Engineer: The target is the probable septum site-determining protein MinC from Synergistales: MIQLKGNGGRLRCVIPDQIPDGELSQEVRRLAEEGEHILRGSELVVDFESRRVTLDLMCLIMRELVIPLELKVVAWKSIHRESLELLKSAGLPVEEVPARPRWEGLLPALRVRRSLRSGQRVEHRGDVIVEGNVNDGAEVVAEGHVVVLGRLQGLVHAGSGGDEEATVCARAFEAPQVRIGFKVGSMGREDPWWGKAVTVAVEDGAVVVSQWPSA

The starting design is a 63-residue minibinder: MSEEERKLRELREQLALMEQMLDKGYIPLVAVILRSLSEVVEEASREMFEAFERRFRERERRR

A model of the two together, with the target as the first chain:
Amino acid sequence: MIQLKGNGGRLRCVIPDQIPDGELSQEVRRLAEEGEHILRGSELVVDFESRRVTLDLMCLIMRELVIPLELKVVAWKSIHRESLELLKSAGLPVEEVPARPRWEGLLPALRVRRSLRSGQRVEHRGDVIVEGNVNDGAEVVAEGHVVVLGRLQGLVHAGSGGDEEATVCARAFEAPQVRIGFKVGSMGREDPWWGKAVTVAVEDGAVVVSQWPSA
Amino acid sequence: MSEEERKLRELREQLALMEQMLDKGYIPLVAVILRSLSEVVEEASREMFEAFERRFRERERRR
Repeated sequence: MIQLKGNGGRLRCVIPDQIPDGELSQEVRRLAEEGEHILRGSELVVDFESRRVTLDLMCLIMRELVIPLELKVVAWKSIHRESLELLKSAGLPVEEVPARPRWEGLLPALRVRRSLRSGQRVEHRGDVIVEGNVNDGAEVVAEGHVVVLGRLQGLVHAGSGGDEEATVCARAFEAPQVRIGFKVGSMGREDPWWGKAVTVAVEDGAVVVSQWPSA
Repeated sequence: MSEEERKLRELREQLALMEQMLDKGYIPLVAVILRSLSEVVEEASREMFEAFERRFRERERRR
């Protein structure tokens, strides 16, 4: 079954290899009929994933989906280099899987929809978003960014694999120590941003705190 | 429906699709489609010449 996945005002149409070639035309027509109201007015990404792209497949998508619904396809995706080359030669906008983003191998963001209490620890190979407080005695360790939408009093380590581009954001920063990559910042109640909404980052090899812009 | 009639219909559908693509500005895609069609025509033509040469040589042997 062809899947529509939404993110950030874009739709991603996933056409997986599991759909037999003989059923593909029917599946695309079904998508066009059933998904018309969702598809119109949205920017579309067509993602073939591991399915090899042929000229016949491109014509099928154009004939049954893109042209009839007057869709704007902002990117075409494939994991196969040969498929991407065909798409490029046809003048279509391609989106390659990034070869070396700083988060290569990271999992999707982990959304923690609760406060963390003393003795609790969250460790994740990606970004961590805490919708709550990180209380004294709690720990958050992320290979990506850490965002605390409440009070941060516990221990936090962003970029735990050594990524110094990672950041820590907190709505109310009250942590005596923060780690980013291999850098450690020490903080105290004497600092003017204590208890404030801040972003903590590494700049020029040092941990630096910046208050969020005023509303 | 004969195979020839089916192929003619498929060709008409392909031409209509390319016209719609041009109207929407997909010019490089149409060029790729046309190149693919040209390759098919060239192969069919080569096959016809080879078949003709075989028949011609068979007539030459019978003289």

Where do they meet?

Analyst: On a largely hydrophobic, helical patch of the target, including Leu55, Cys59, Met62, Ile67 and Ala90, with charged Arg63 and Glu70. The binder offers its first two helices and the loop between them. All structures and binding changes here are predictions, not measurements.

Engineer: Is it true that Val32Gly with Ile33Ala, in the binder's second helix, would leave binding unaffected?

Analyst: No, predicted binding drops. Val32 rests on the target's Leu55 and Ala90, and Ile33 on its Leu55 and Cys59. The small replacements only graze that patch, probably burying less hydrophobic surface, and glycine may also loosen the helix. The starting design remains the template, our best so far.

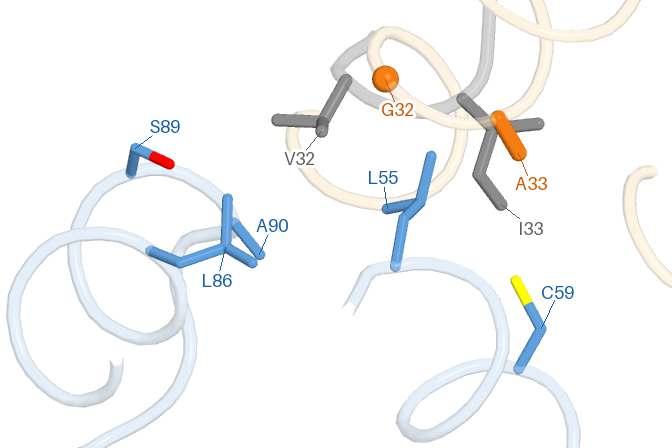
Val32Gly and Ile33Ala near the target's Leu55, Cys59 and Ala90, with old side chains gray, new ones orange and target residues blue. Dashes in these pictures mark polar contacts in a single prediction; the text follows the consensus of the predictions, so the two can differ.

Engineer: Is the mutant with Met18Phe and Glu43Pro a poorer binder than the template?

Analyst: No, it is predicted to bind better, and becomes the template. Neither original residue has a steady target contact. Phe18, in the first helix, now brushes the target's Cys59, while Pro43, in the third, makes no lasting contact. The binder's Lys24 trades its salt bridge with the target's Glu70 for packing on Ile67. These shifts don't clearly explain the gain.

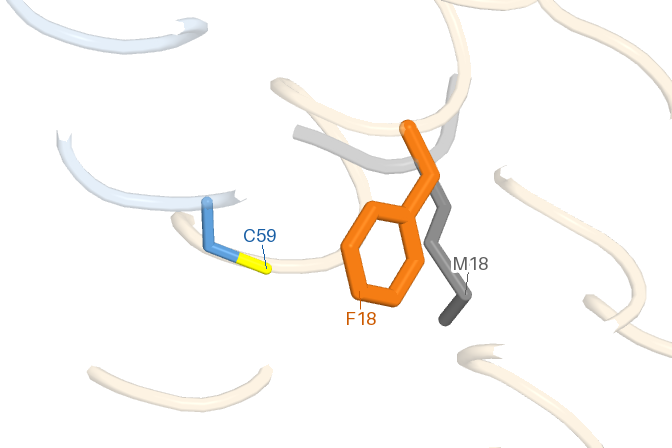
Met18Phe beside the target's Cys59.

Engineer: Do Tyr26Phe and Ser36Asp leave binding unchanged?

Analyst: Yes, essentially unchanged in the model, so the template stays. In the loop, Phe26 keeps tyrosine's contacts with the target's Met62 and Leu92 and adds Ile67, suggesting that the ring matters more than the hydroxyl. In the second helix, Asp36 lies against the target's Leu55, which serine only skims.

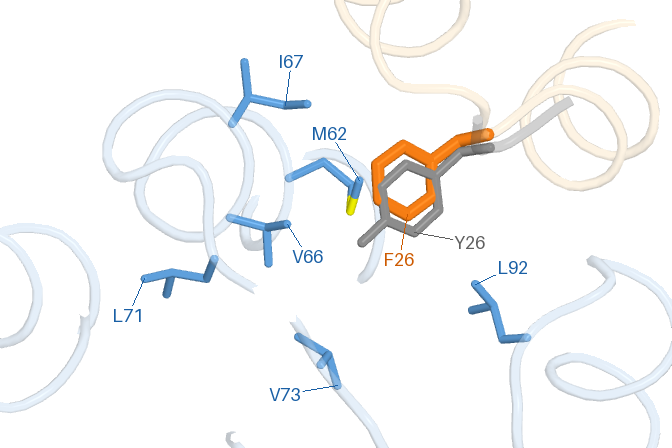
Tyr26Phe among the target's Met62, Ile67 and Leu92.

Engineer: Do Leu22Met and Lys24Phe, in the first helix, impair binding?

Analyst: No, they improve predicted binding, and both are kept. Position 22 has no steady contact either way. Lys24 lies on the target's Ile67, whereas Phe24 covers both Ile67 and Glu70, and the binder's Tyr26 now reaches the target's Val66. A ring plausibly suits this partly nonpolar edge, though neither change is tested alone.

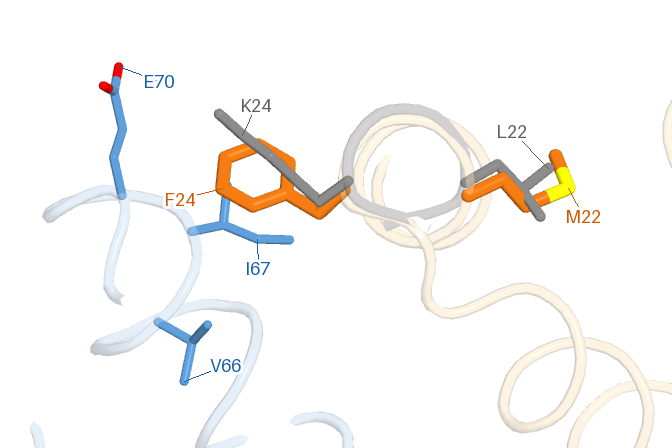
Lys24Phe and Leu22Met, with the target's Val66, Ile67 and Glu70.

Engineer: Would the binder's Ile27Phe and Arg63Gln leave binding unaffected?

Analyst: No, binding is expected to rise, making this the new template. Position 27, in the second helix, and position 63, at the binder's tail, make no steady target contact before or after, so contacts don't explain the gain.

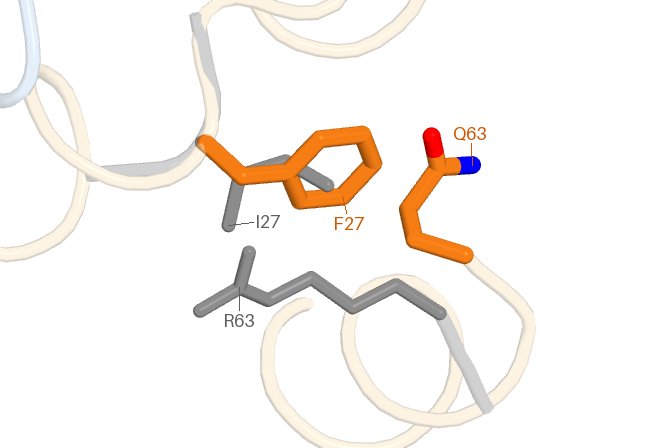
The binder's Ile27Phe and Arg63Gln, with no target residue close enough to draw.

Engineer: Is the Phe24Ala and Ile33Met mutant a poorer binder?

Analyst: No, it is modelled as about equivalent, and the template stays. Ala24 loses the target's Glu70 and hardly reaches Ile67. Met33 swaps isoleucine's contact with the target's Leu55 for Met58 and Cys59. Either the flexible methionine offsets a loss, or the ring at 24 contributes little.

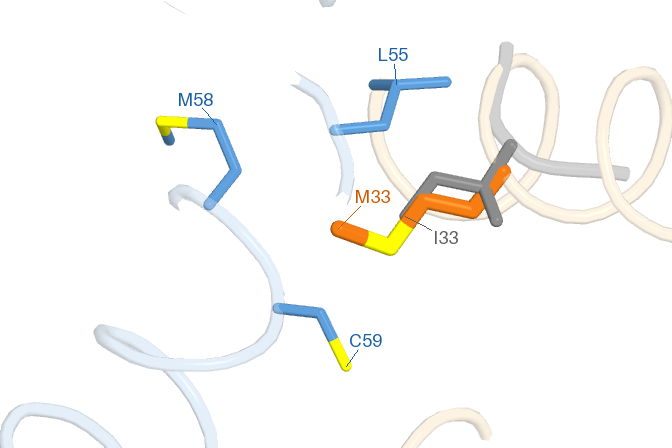
Ile33Met beside the target's Leu55, Met58 and Cys59.

Engineer: Do Leu29Ala and Ser36Thr leave binding unchanged?

Analyst: No, computed binding falls sharply, and the mutant has no reliable placement on the target. In the template's second helix, Leu29 nestles against the target's Met62 and Ala90 and forms a backbone hydrogen bond with Ala90, while Ser36 is marginal. Losing leucine's bulk is the likelier cause.

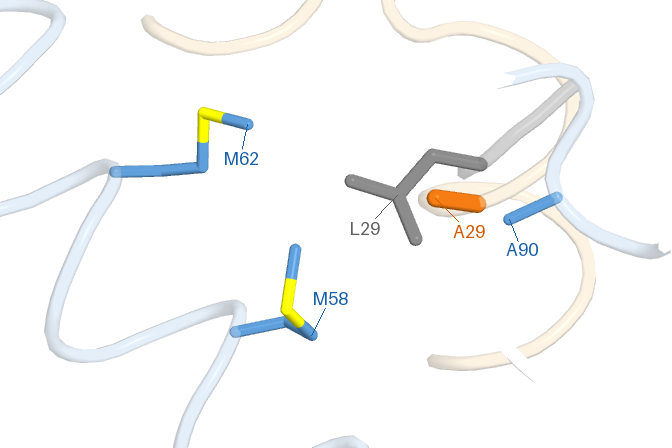
Leu29Ala, overlaid on the template's pose, with the target's Met58, Met62 and Ala90.

Engineer: Do Leu17Trp and Pro28Val impair binding?

Analyst: Yes, severely, by prediction, and no convincing complex emerges. Leu17, in the first helix, normally lies on the target's Cys59 and Arg63. Pro28, early in the second, meets its Ala90 and Gly91. Tryptophan may be too bulky, or proline's compact, rigid ring may be needed.

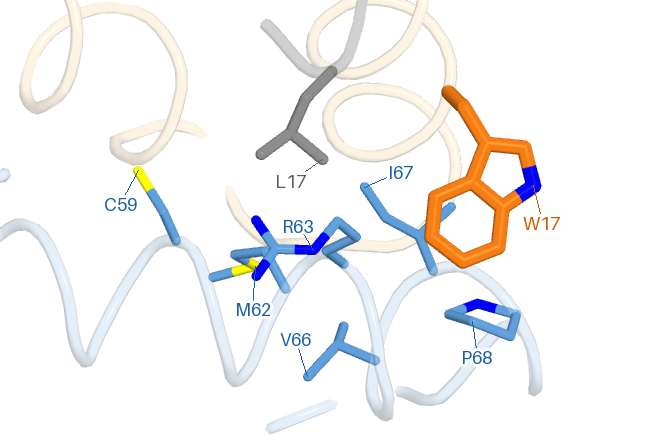
Leu17Trp, overlaid on the template's pose, near the target's Cys59, Met62 and Arg63.

Engineer: Is it true that Ile33Ser with Ser36Leu would leave binding unaffected?

Analyst: No, predicted binding drops. Ser33 scarcely reaches the target's Leu55, which isoleucine covers. Leu36 takes up that contact, while the binder's Val32 shifts from Leu55 to the target's Ser89. Hydrophobic bulk a turn farther along apparently cannot replace it at 33.

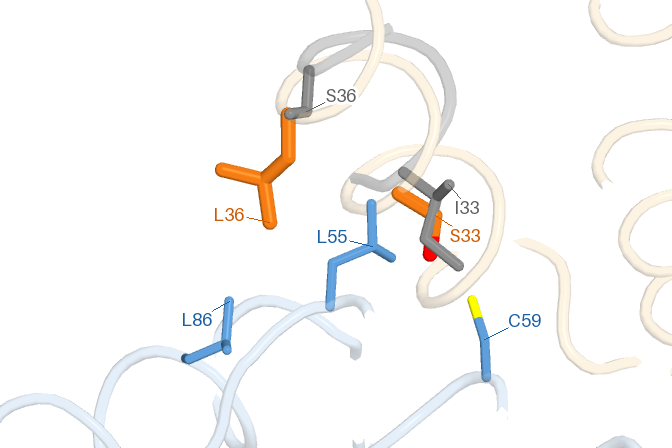
Ile33Ser and Ser36Leu, with the target's Leu55, Cys59 and Leu86.

Engineer: Is the mutant with Gln20Asn and Phe24Leu a poorer binder?

Analyst: Yes, far poorer in the model. Both first-helix positions still touch the target's Ile67, but Leu24 loses Glu70. That hardly explains so large a drop. Since alanine at 24 is tolerated alongside Met33, suspicion falls on the shorter side chain at 20.

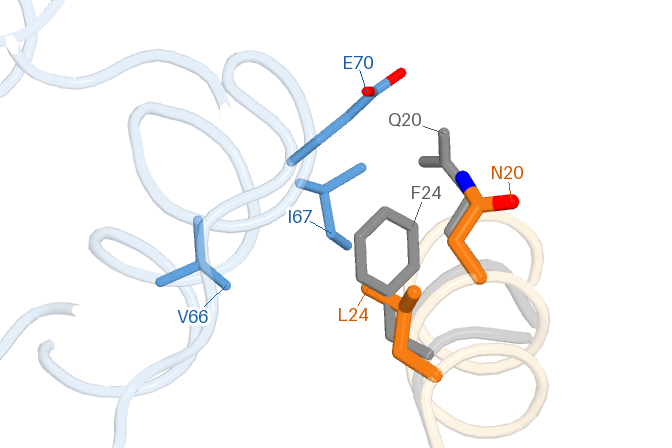
Gln20Asn and Phe24Leu beside the target's Val66, Ile67 and Glu70.

Engineer: Do Leu17Glu and Pro28Trp leave binding unchanged?

Analyst: No, predicted binding goes far down, with no dependable binding position. Glutamate could in principle pair with the target's Arg63, but it puts charge where leucine covers Cys59. Tryptophan may crowd the target's Ala90 and Gly91, where proline fits. Either could be responsible.

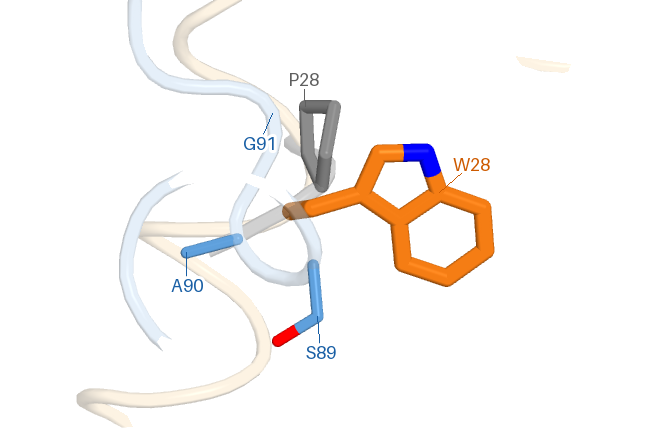
Pro28Trp beside the target's Ser89, Ala90 and Gly91.

Engineer: Do Pro28Ile and Leu29Trp impair binding?

Analyst: Yes, the expected loss is large, and the binder's placement becomes uncertain. Both original residues touch the target's Ala90, and Leu29 also meets Met62. Enlarging them together may push the backbones apart and break their hydrogen bond.

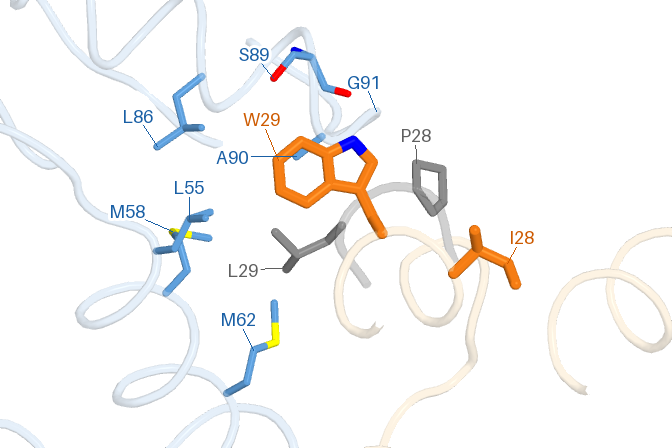
Pro28Ile and Leu29Trp, overlaid on the template's pose, near the target's Met62, Ala90 and Gly91.

Engineer: Would Leu17Val and Met21Ile, in the first helix, leave binding unaffected?

Analyst: No, modelled binding drops. Val17 keeps the target's Arg63 but loses Cys59, which the binder's Phe18 picks up. Ile21 touches the target's Met62, as methionine does. Elsewhere, the binder's Gln20 loses the target's Ile67, and Pro28 loses Gly91. These shorter side chains, branched near the backbone, may seat the helix less well.

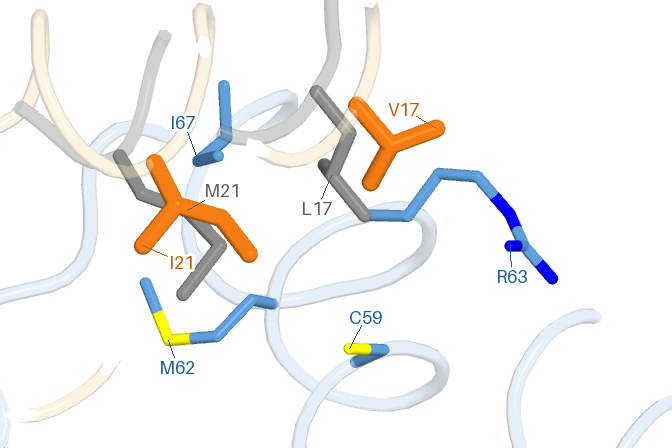
Leu17Val and Met21Ile, with the target's Cys59, Met62 and Arg63.

Engineer: Is the Gln20Glu and Ser36Leu mutant a poorer binder?

Analyst: Yes, it is predicted to be much poorer. Glu20 still touches the target's Ile67, but brings charge to a nonpolar side chain, with acidic Glu70 nearby. Leu36 again takes the target's Leu55 from the binder's Val32. Leu36 also appears in a milder loss, so Glu20 is the likelier cause, though not isolated.

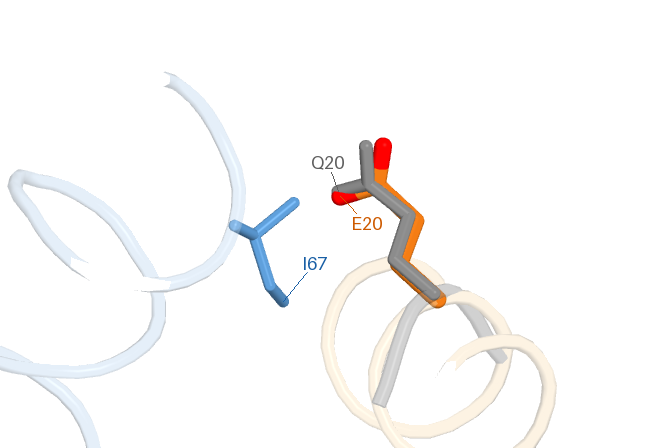
Gln20Glu beside the target's Ile67.

Engineer: Do Phe24Trp and Leu29Val leave binding unchanged?

Analyst: No, computed binding falls steeply, and no trustworthy complex forms. Tryptophan enlarges the ring over the target's Ile67 and Glu70, while valine shortens the reach toward its Met62. With alanine and tryptophan at 29 also appearing in large losses, leucine's particular shape seems important.

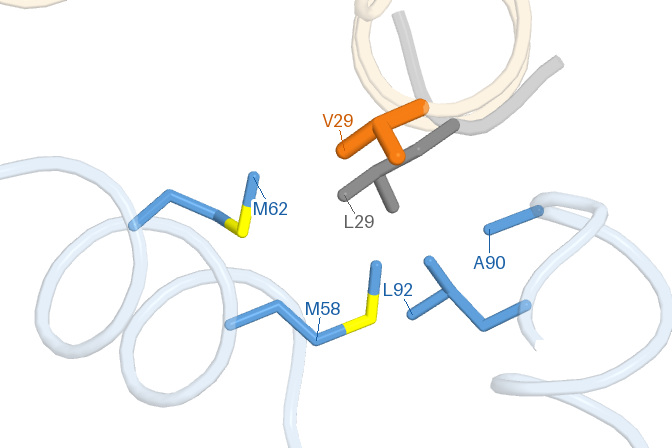
Leu29Val near the target's Met58, Met62 and Ala90.

Engineer: Which design is best overall?

Analyst: The one carrying Met18Phe, Leu22Met, Lys24Phe, Ile27Phe, Glu43Pro and Arg63Gln. It has a confidently modelled interface and is predicted to bind far better than the start: MSEEERKLRELREQLALFEQMMDFGYFPLVAVILRSLSEVVEPASREMFEAFERRFRERERRQ

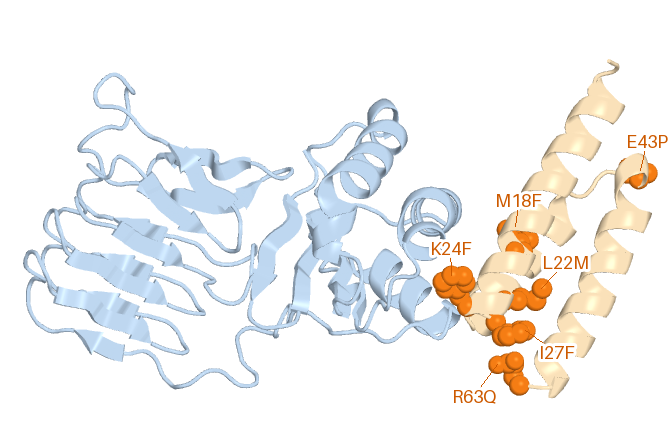
The final complex, with the target pale blue, the binder pale orange and side chains that differ from the start as orange spheres.

Engineer: What does this target want from a binder?

Analyst: The predictions favor closely fitted hydrophobic side chains, though paired changes make each assignment an inference. The binder's Pro28 and Leu29 meet the target around Ala90, with Leu29 supplying the backbone hydrogen bond. Leu17 covers the target's Cys59 and Arg63, Met21 meets Met62, and neutral Gln20 lies on Ile67. Positions 32 and 33 need nonpolar bulk near the target's Leu55, with isoleucine or methionine serving at 33. Position 26 accepts tyrosine or phenylalanine, and phenylalanine suits 24 without appearing essential.

The predictions argue against shrinking 32 and 33, resizing Leu29, replacing Pro28 or Leu17, and shortening or charging Gln20. Leucine at 36 appears only in mutants predicted to bind worse, so added contact alone is no guarantee of a gain.